# Reading a Nanobody Interface on RuvC, One Mutation at a Time

The target is the bacterial crossover junction endodeoxyribonuclease RuvC, an enzyme that cuts four-way DNA junctions. The binder is a nanobody, a single antibody domain that meets its target mainly through three loops, CDR1, CDR2 and CDR3.

Target sequence: MRVLGIDPGTLRTGYGLVEGSRDLVRPLDYGSIATSPRDQLSLRLQKIYDAVRELIAIHRPDWVALETPFLSRNFQSALKLGQSKGVALLAAVHGGIPIAEYTPAQVKSAVTGYGSADKAQIQEMVKRILGLAETPQPADVADALAIALCHIYCHLSREQMGLRP

Starting nanobody sequence: QVQLVESGGGLVQPGGSLRLSCAASGSIANFIGTGWYRQAPGEQRESVASMNLFGYTLYADSVKGRFTISRDNAKNTVALQMNSLKPEDTAVYYCHAQRFSGTSFIDYWGQGTQVTVSS

This is the structural model for those sequences.
């Protein structure tokens, strides 16, 4: 099963492509989609959309996985995050790829077995699980890989319970 | 429903060892995570060791190198080997597991077992 994890952001959107089964996971591709704060928001959103469509076309994932953001006390930041998530969701829909969403606690629990793990613990665990030589940078990339791993684990859990994906 | 029952706690001298065991009443093979927490009097409960579905482990810094978590899916048990025990390891230790229900994560907790490290 091939999962594209997306960690949306206004200036940087992390992505991580993981292929895995119960016994083996491996990274296929990962990186960051960067936009310029000097560009109009519409052009920045277009760049995110186009990049996600290209990743879907190249890698043909079975799923796109996203994190449900915890609402920020900063309204403008929450709005911009919702906009970048929205274009990633649209790219998945237009690509014909099913979508799964997880809370930050669910992502942390799936990767570490501990729902209150900190950022450094997540980054180190992603490195170990995927056999990476170095912690992925920037941090958004590690988060995107963690989101993809979360979906693989939850999908395997559903299969064992006889639940549909 | 899964029930978790801890055993193996007790009194031990500093530098000693204990092995905690957690027996599950049902299969734990597909749980998202399993682990051990501890709570000392007047303190918040903290994660000590955890293991994800793939068997990768995470340890609190205070126990790294001294404690080892393991899981036996055939026996539906989770264990914590505790070596080089210190007085600051004194706490009630809880077995914990999480299952994905298809929409949410469901926590299961044991009743706890006392570990006391004292001269």
């Amino acid at each position: 099963m091939r999962v594209l994890g997306i960690d949306p952001g206004t200036l940087r959107t992390g992505y991580g492509l993981v292929e895995g089964s119960r016994d083996l996971v491996r990274p296929l591709d990962y990186g960051s989609i960067a936009t310029s704060p000097r560009d109009q928001l519409s052009l920045r959103l277009q760049k995110i959309y186009d990049a996600v469509r290209e990743l879907i076309a190249i890698h043909r994932p079975d799923w796109v996985a996203l994190e449900t953001p915890f609402l920020s006390r900063n309204f403008q930041s929450a709005l911009k995050l919702g906009q970048s998530k929205g274009v990633a969701l649209l790219a998945a829909v237009h690509g014909g790829i099913p979508i799964a969403e997880y809370t930050p606690a669910q992502v942390k629990s799936a990767v570490t077995g501990y729902g209150s793990a900190d950022k450094a613990q997540i980054q180190e665990m992603v490195k170990r699980i995927l056999g990476l030589a170095e912690t992925p940078q920037p941090a958004d990339v590690a988060d995107a890989l963690a989101i993809a791993l979360c979906h693989i684990y939850c999908h395997l859990s559903r299969e064992q319970m006889g639940l549909r994906p | 429903q899964v029930q978790l029952v801890e055993s193996g706690g007790g009194l031990v001298q500093p530098g000693g060892s204990l092995r905690l065991s957690c027996a599950a009443s049902g299969s734990i093979a597909n749980f998202i995570g399993t682990g051990w927490y501890r709570q000392a009097p007047g303190e918040q409960r903290e994660s000590v060791a955890s293991m994800n579905l793939f068997g990768y482990t995470l340890y609190a810094d205070s126990v790294k190198g001294r404690f080892t978590i393991s899981r036996d899916n055939a026996k539906n048990t989770v264990a914590l080997q505790m070596n080089s025990l210190k007085p600051e390891d004194t706490a009630v230790y809880y077995c914990h597991a999480q299952r994905f229900s298809g929409t949410s994560f469901i926590d299961y907790w044991g009743q706890g077992t006392q570990v006391t490290v004292s001269s």

Residue numbers run sequentially along each chain as shown. No laboratory affinity measurement supports what follows: structures and outcomes alike are computed predictions.

The site on the target is mostly helical. One part runs from Gln106 to Thr112 and on into a loop at Gly113 and Tyr114. A second holds Gln121, Met125, Arg128 and Ile129, and a third spans Tyr153 to Met161. It mixes greasy patches with polar groups, exposed backbone and the positive charges of Arg128 and Arg158.

In the starting model, CDR2 lies over the Val111 to Tyr114 stretch and the Met125 helix, while CDR3 reaches Gln106, Ser109, Cys154 and Arg158. CDR1 sits near Ala110, Tyr153 and Gln160. Each round changes the best design so far and is compared with it.

## Round 1: Asn52→Ser

Q: Asn52 is in CDR2, beside the target's Val111. What happens when serine replaces it?

A: The mutation is predicted to destabilize the complex strongly, so the starting design remains the best design so far. The Asn52 side chain hydrogen-bonds to the backbone of the target's Val111. Ser52 loses that bond and keeps only loose contact with target residues 110 to 113. Serine is shorter, which probably leaves its polar group poorly placed to replace the bond.

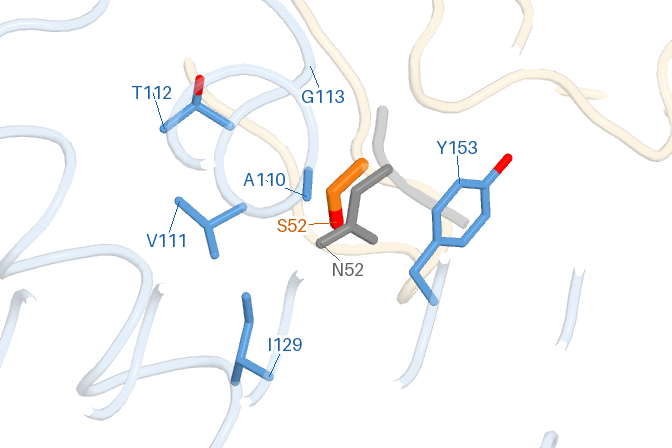
Close-up of Asn52→Ser, with the old side chain in gray, the new one in orange and target residues including Ala110, Val111, Thr112 and Gly113 in blue. The close-ups each come from a single predicted structure, whose polar contacts are dashed; the description keeps to bonds found in a majority of the models.

## Round 2: Leu58→Gly

Q: Leu58, also in CDR2, sits among the target's Thr112, Tyr114, Gln121 and Met125. What does glycine do here?

A: Glycine is predicted to destabilize the complex, and the mutation is not kept. Leu58 touches all four of those target residues; Gly58 has no lasting contact with any. The binder's Tyr37 also loses its contact with the target's Tyr114. The likely reason is simple: glycine has no side chain to fill the space that leucine occupies.

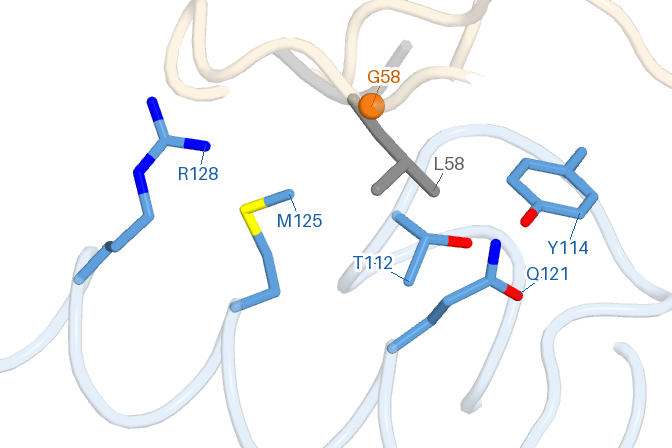
Close-up of Leu58→Gly, with the target's Thr112, Tyr114, Gln121, Met125 and Arg128.

## Round 3: Leu58→Phe

Q: What if the same position receives a larger, aromatic side chain instead?

A: Here too the complex is predicted to be destabilized, and Leu58 stays. Phe58 still meets the target's Tyr114, Gln121 and Met125 but loses Thr112. Nearby, the binder's Phe54 and Tyr56 gain contacts with the target's Ile129 and Arg128, without a predicted net benefit. Phenylalanine may simply be too bulky for a place that leucine fills well.

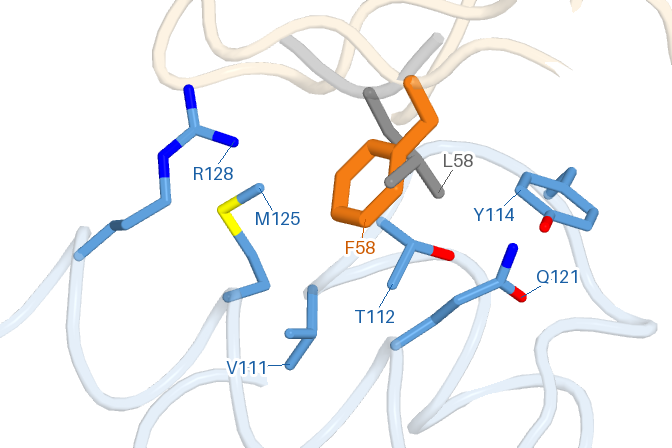
Close-up of Leu58→Phe, with target residues including Thr112, Tyr114, Gln121 and Met125.

## Round 4: Asn30→Tyr with Arg99→Leu

Q: Two mutations arrive together, Asn30→Tyr in CDR1 and Arg99→Leu in CDR3. How does the pair fare?

A: The pair is predicted to leave stability about unchanged, and neither mutation is carried forward. Asn30 hydrogen-bonds to the target's Arg22 and Gln160. Tyr30 gives up those bonds, rests against the target's Gln160, Met161 and Arg164, and makes a backbone hydrogen bond to Ser157. Residue 99 has no steady target contact in either form. The new contacts at position 30 may offset the lost ones, though the pair cannot separate the two effects.

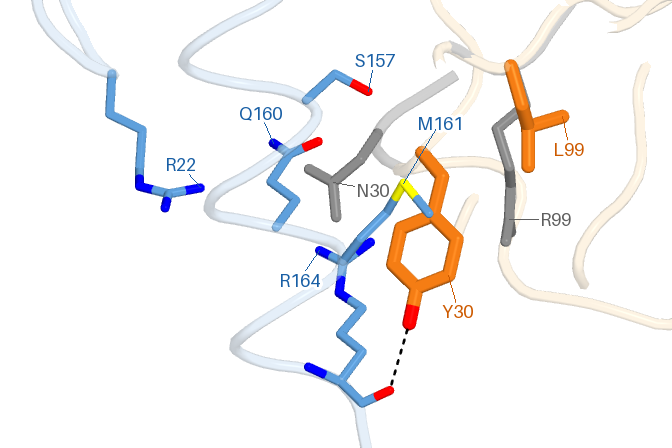
Close-up of Asn30→Tyr and Arg99→Leu, with the target's Arg22, Ser157, Gln160, Met161 and Arg164.

## Round 5: Leu53→Asn with Phe105→Leu

Q: Leu53 in CDR2 lies near the target's Tyr153, and Phe105 in CDR3 meets Gln106, Ser109 and Cys154. What follows from Leu53→Asn and Phe105→Leu together?

A: Together they are predicted to destabilize the complex, and the best design so far is unchanged. Asn53 gains a hydrogen bond to the target's Ser157. Leu105 keeps Ser109 and picks up Ala105, but loses Gln106 and Cys154. Elsewhere in CDR3, Phe100 and Gly102 lose their contacts with the target's Arg158. Those losses may outweigh the new bond, but which mutation is responsible remains open.

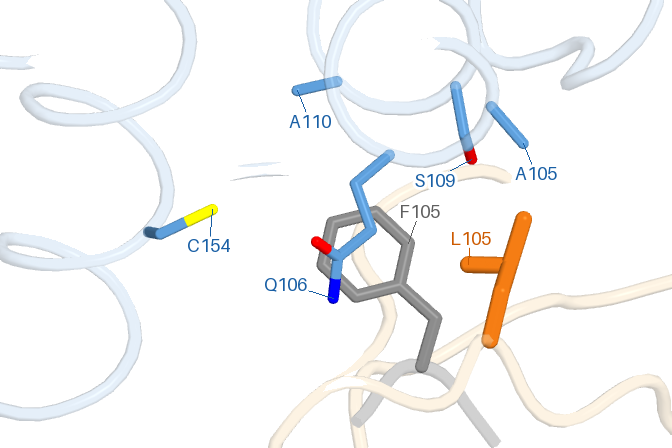
Close-up of Phe105→Leu, with the target's Ala105, Gln106, Ser109, Ala110 and Cys154.

## Round 6: Ile32→Asp

Q: Ile32 in CDR1 rests against the target's Ala110 and Tyr153. What does an acidic side chain do there?

A: Aspartate is predicted to destabilize the complex, so Ile32 is retained. Asp32 gains a hydrogen bond to the target's Tyr153 and still touches that residue, but it no longer contacts Ala110. A charged group is probably a poor replacement for a greasy one beside alanine, even with the extra hydrogen bond.

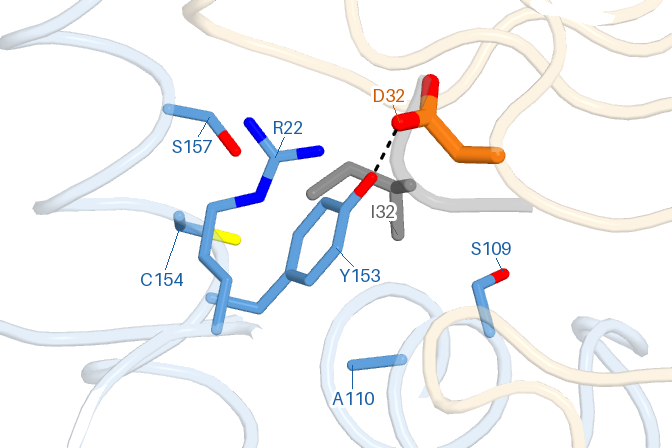
Close-up of Ile32→Asp, with target residues including Ala110, Tyr153 and Cys154.

## Round 7: Phe54→Leu with Phe105→Leu

Q: Phe54 in CDR2 touches the target's Arg22, Tyr153 and Leu156. What happens when both it and Phe105 become leucine?

A: Stability is predicted to stay about the same, and both phenylalanines remain in the best design so far. Leu54 holds on to the target's Tyr153 but loses Arg22 and Leu156. Leu105 exchanges Cys154 for Ala105 while keeping Gln106 and Ser109. Leucine is still greasy, which may be why the smaller side chains are tolerated as a pair.

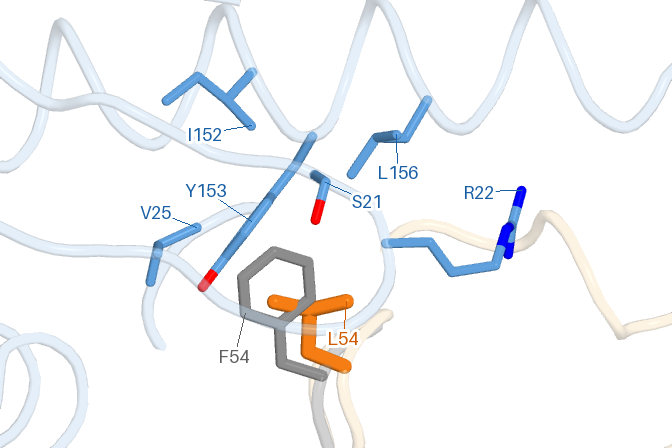
Close-up of Phe54→Leu, with target residues including Arg22, Tyr153 and Leu156.

## Round 8: Asn52→Glu

Q: Back at position 52, what does a longer, negatively charged side chain do?

A: Glutamate is predicted to destabilize the complex strongly, and Asn52 stays. The starting side chain bonds to the backbone of the target's Val111. For Glu52, the model offers no placement reliable enough to interpret, so its contacts cannot explain the result.

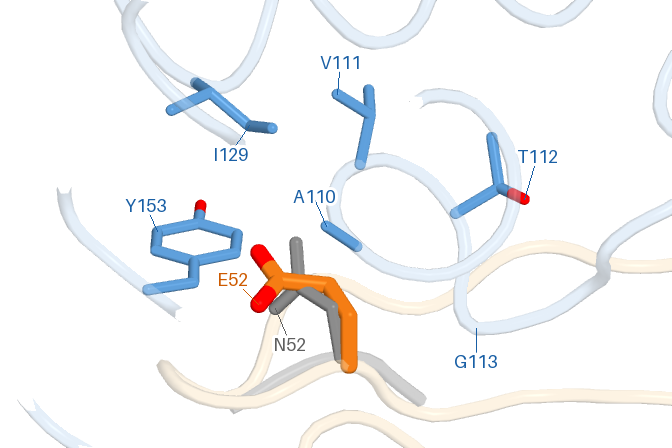
Close-up of Asn52→Glu, laid onto the earlier design's pose, with target residues including Ala110, Val111, Thr112 and Gly113.

## Round 9: Asn52→Gln

Q: Glutamine carries the same amide group as asparagine on a longer chain. Does position 52 accept it?

A: Once more the complex is predicted to be strongly destabilized, and the mutation is dropped. Gln52 touches the target's Val111 and Thr112 but lacks Asn52's hydrogen bond to the Val111 backbone. Since the amide is still present, the extra length is the likely problem.

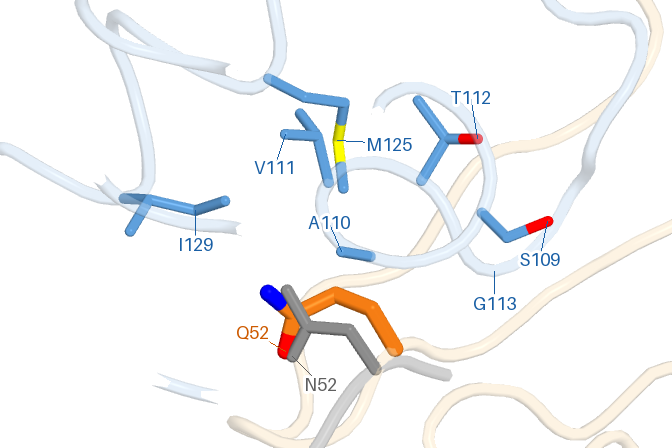
Close-up of Asn52→Gln, with target residues including Val111, Thr112, Gly113 and Met125.

## Round 10: Ser50→Ile with Phe100→Leu

Q: Ser50 in CDR2 sits by the target's Thr112 and Gly113, and Phe100 in CDR3 by Cys154 and Arg158. What do Ser50→Ile and Phe100→Leu do together?

A: A strong destabilization of the complex is predicted, and neither mutation is carried forward. Ser50's side chain hydrogen-bonds to the backbone of the target's Thr112; Ile50 has only slight contact there. Leu100 keeps Cys154, loses Arg158 and gains Tyr153 and Ser157. Isoleucine cannot form a side-chain hydrogen bond, which may account for part of the loss, but the pair does not isolate it.

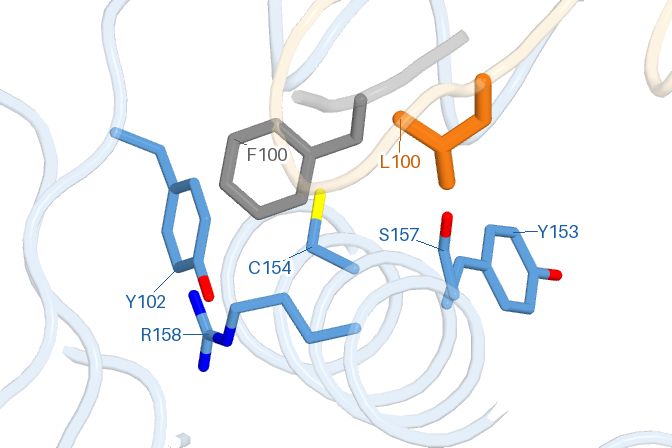
Close-up of Phe100→Leu, with the target's Tyr102, Tyr153, Cys154, Ser157 and Arg158.

## Round 11: Phe100→Asp

Q: Now position 100 changes alone, from an aromatic side chain to an acidic one. What is the effect?

A: Aspartate is predicted to stabilize the complex, and Asp100 enters the best design so far. Phe100 rests on the target's Cys154 and Arg158. Asp100 gives up Cys154 and forms a salt bridge with Arg158, although Gly102 loses its backbone hydrogen bond to that arginine. The pairing of opposite charges plausibly helps.

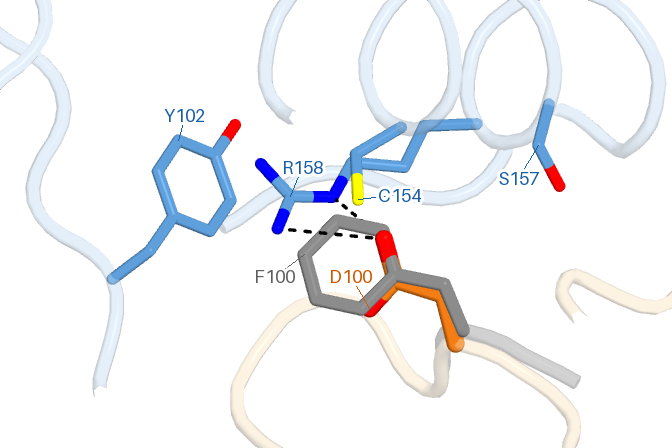
Close-up of Phe100→Asp, with the target's Tyr102, Cys154, Ser157 and Arg158.

## Round 12: Ile32→Ala with Tyr56→Asn

Q: With Asp100 in place, Ile32 touches the target's Ala110 and Cys154, and Tyr56 in CDR2 touches Met125, Arg128 and Ile129. What do Ile32→Ala and Tyr56→Asn do?

A: The two are predicted to destabilize the complex strongly, so both original residues stay. Ala32 loses Ala110 and Cys154, and instead meets the target's Tyr153, partly through a backbone hydrogen bond. Asn56 keeps only Met125. Both new side chains are smaller, and the lost contact surface is a likely cause; the shares of the two mutations are unknown.

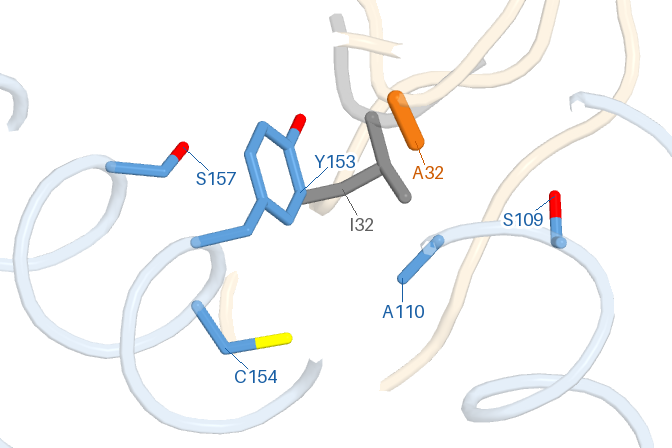
Close-up of Ile32→Ala, with the target's Ser109, Ala110, Tyr153, Cys154 and Ser157.

## Round 13: Gly33→Ala

Q: Gly33, in CDR1, lies close to the target's Gly113. What does one added methyl group do?

A: It is predicted to stabilize the complex, and Ala33 joins Asp100 in the best design so far. Gly33 has only marginal contact with the target's Gly113, whereas Ala33 rests firmly against it. The small methyl group probably fills a little spare room.

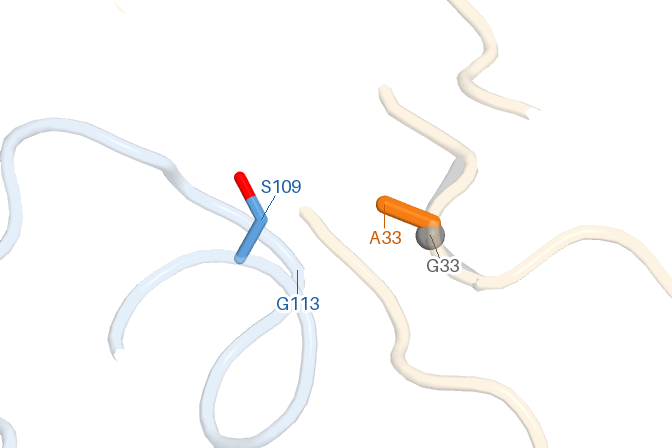
Close-up of Gly33→Ala, with the target's Ser109 and Gly113.

## Round 14: Phe54→Met with Asp100→Val

Q: Phe54 now touches the target's Tyr153 and Leu156, while Asp100 holds its salt bridge to Arg158. What happens with Phe54→Met and Asp100→Val?

A: As a pair they are predicted to stabilize the complex, and both are carried forward beside Ala33. Met54 keeps Tyr153 but loses Leu156. Val100 gives up the salt bridge yet touches the target's Cys154, Ser157 and Arg158, while Gly102 and Thr103 make backbone hydrogen bonds to Arg158 and Gln106. The wider contact around Val100 may compensate for the lost charge pairing, but credit cannot be divided between the mutations.

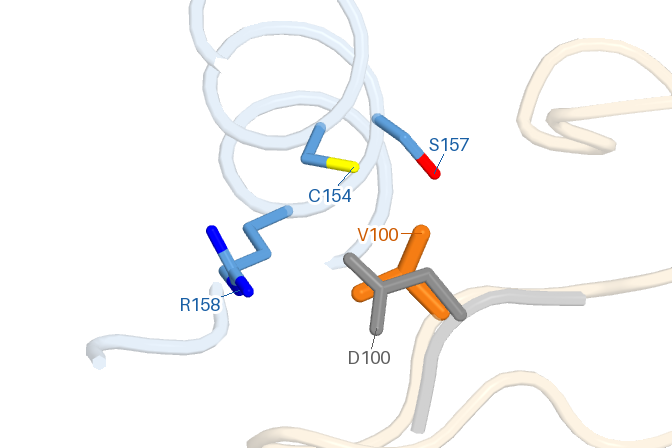
Close-up of Asp100→Val, with the target's Cys154, Ser157 and Arg158.

## Round 15: Thr103→Asp

Q: Thr103 in CDR3 hydrogen-bonds to the target's Gln106 through its backbone. Does an acidic side chain alter the outcome?

A: Hardly: stability is predicted to be about the same, and Thr103 stays. Asp103 makes the same backbone hydrogen bond to Gln106. Because that bond does not use the side chain, the exchange likely matters little.

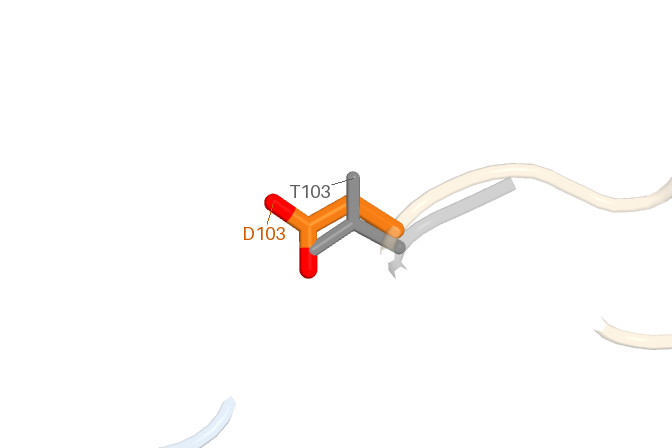
Close-up of Thr103→Asp, with no target residue close enough to be drawn.

## The overall best design

The overall best is the design from Round 14, which carries Ala33, Met54 and Val100. It is predicted to stabilize the complex far more than the starting design does.

Final nanobody sequence: QVQLVESGGGLVQPGGSLRLSCAASGSIANFIATGWYRQAPGEQRESVASMNLMGYTLYADSVKGRFTISRDNAKNTVALQMNSLKPEDTAVYYCHAQRVSGTSFIDYWGQGTQVTVSS

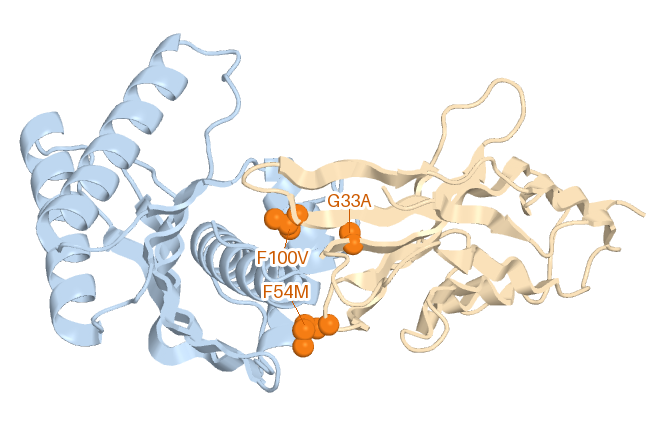
The whole final complex, with the target in pale blue, the binder in pale orange and the side chains that differ from the start as orange spheres.

## What this target wants from a binder

The predictions most clearly favor asparagine at position 52, where its side chain bonds to the backbone of the target's Val111. Shorter serine, longer glutamine and charged glutamate all fare much worse. At position 58 they favor leucine, which fills the space among Thr112, Tyr114, Gln121 and Met125 better than glycine or phenylalanine.

Position 32 appears to want a greasy side chain of isoleucine's size: aspartate alone is unfavorable, and alanine fails in a pair with Tyr56→Asn. That pair also hints that Tyr56 is worth keeping. Ser50, which bonds to the Thr112 backbone, looks valuable too, though its only test is paired. At position 33, a small methyl group facing the target's Gly113 is favored over none.

Position 100, near Arg158, is more flexible. Aspartate improves on phenylalanine, and valine does well alongside Met54, so a salt bridge is one option rather than a requirement. Leucine at 100 appears only beside Ser50→Ile and cannot be judged alone. Positions 54 and 105 tolerate leucine together, while the weaker result for Leu105 with Asn53 leaves the cause unsettled.

In short, the predictions favor keeping the polar side chains that reach the target's backbone, matching greasy pockets in size, and avoiding charge beside Ala110. Changes at side chains that do little, such as residue 103, are expected to matter least.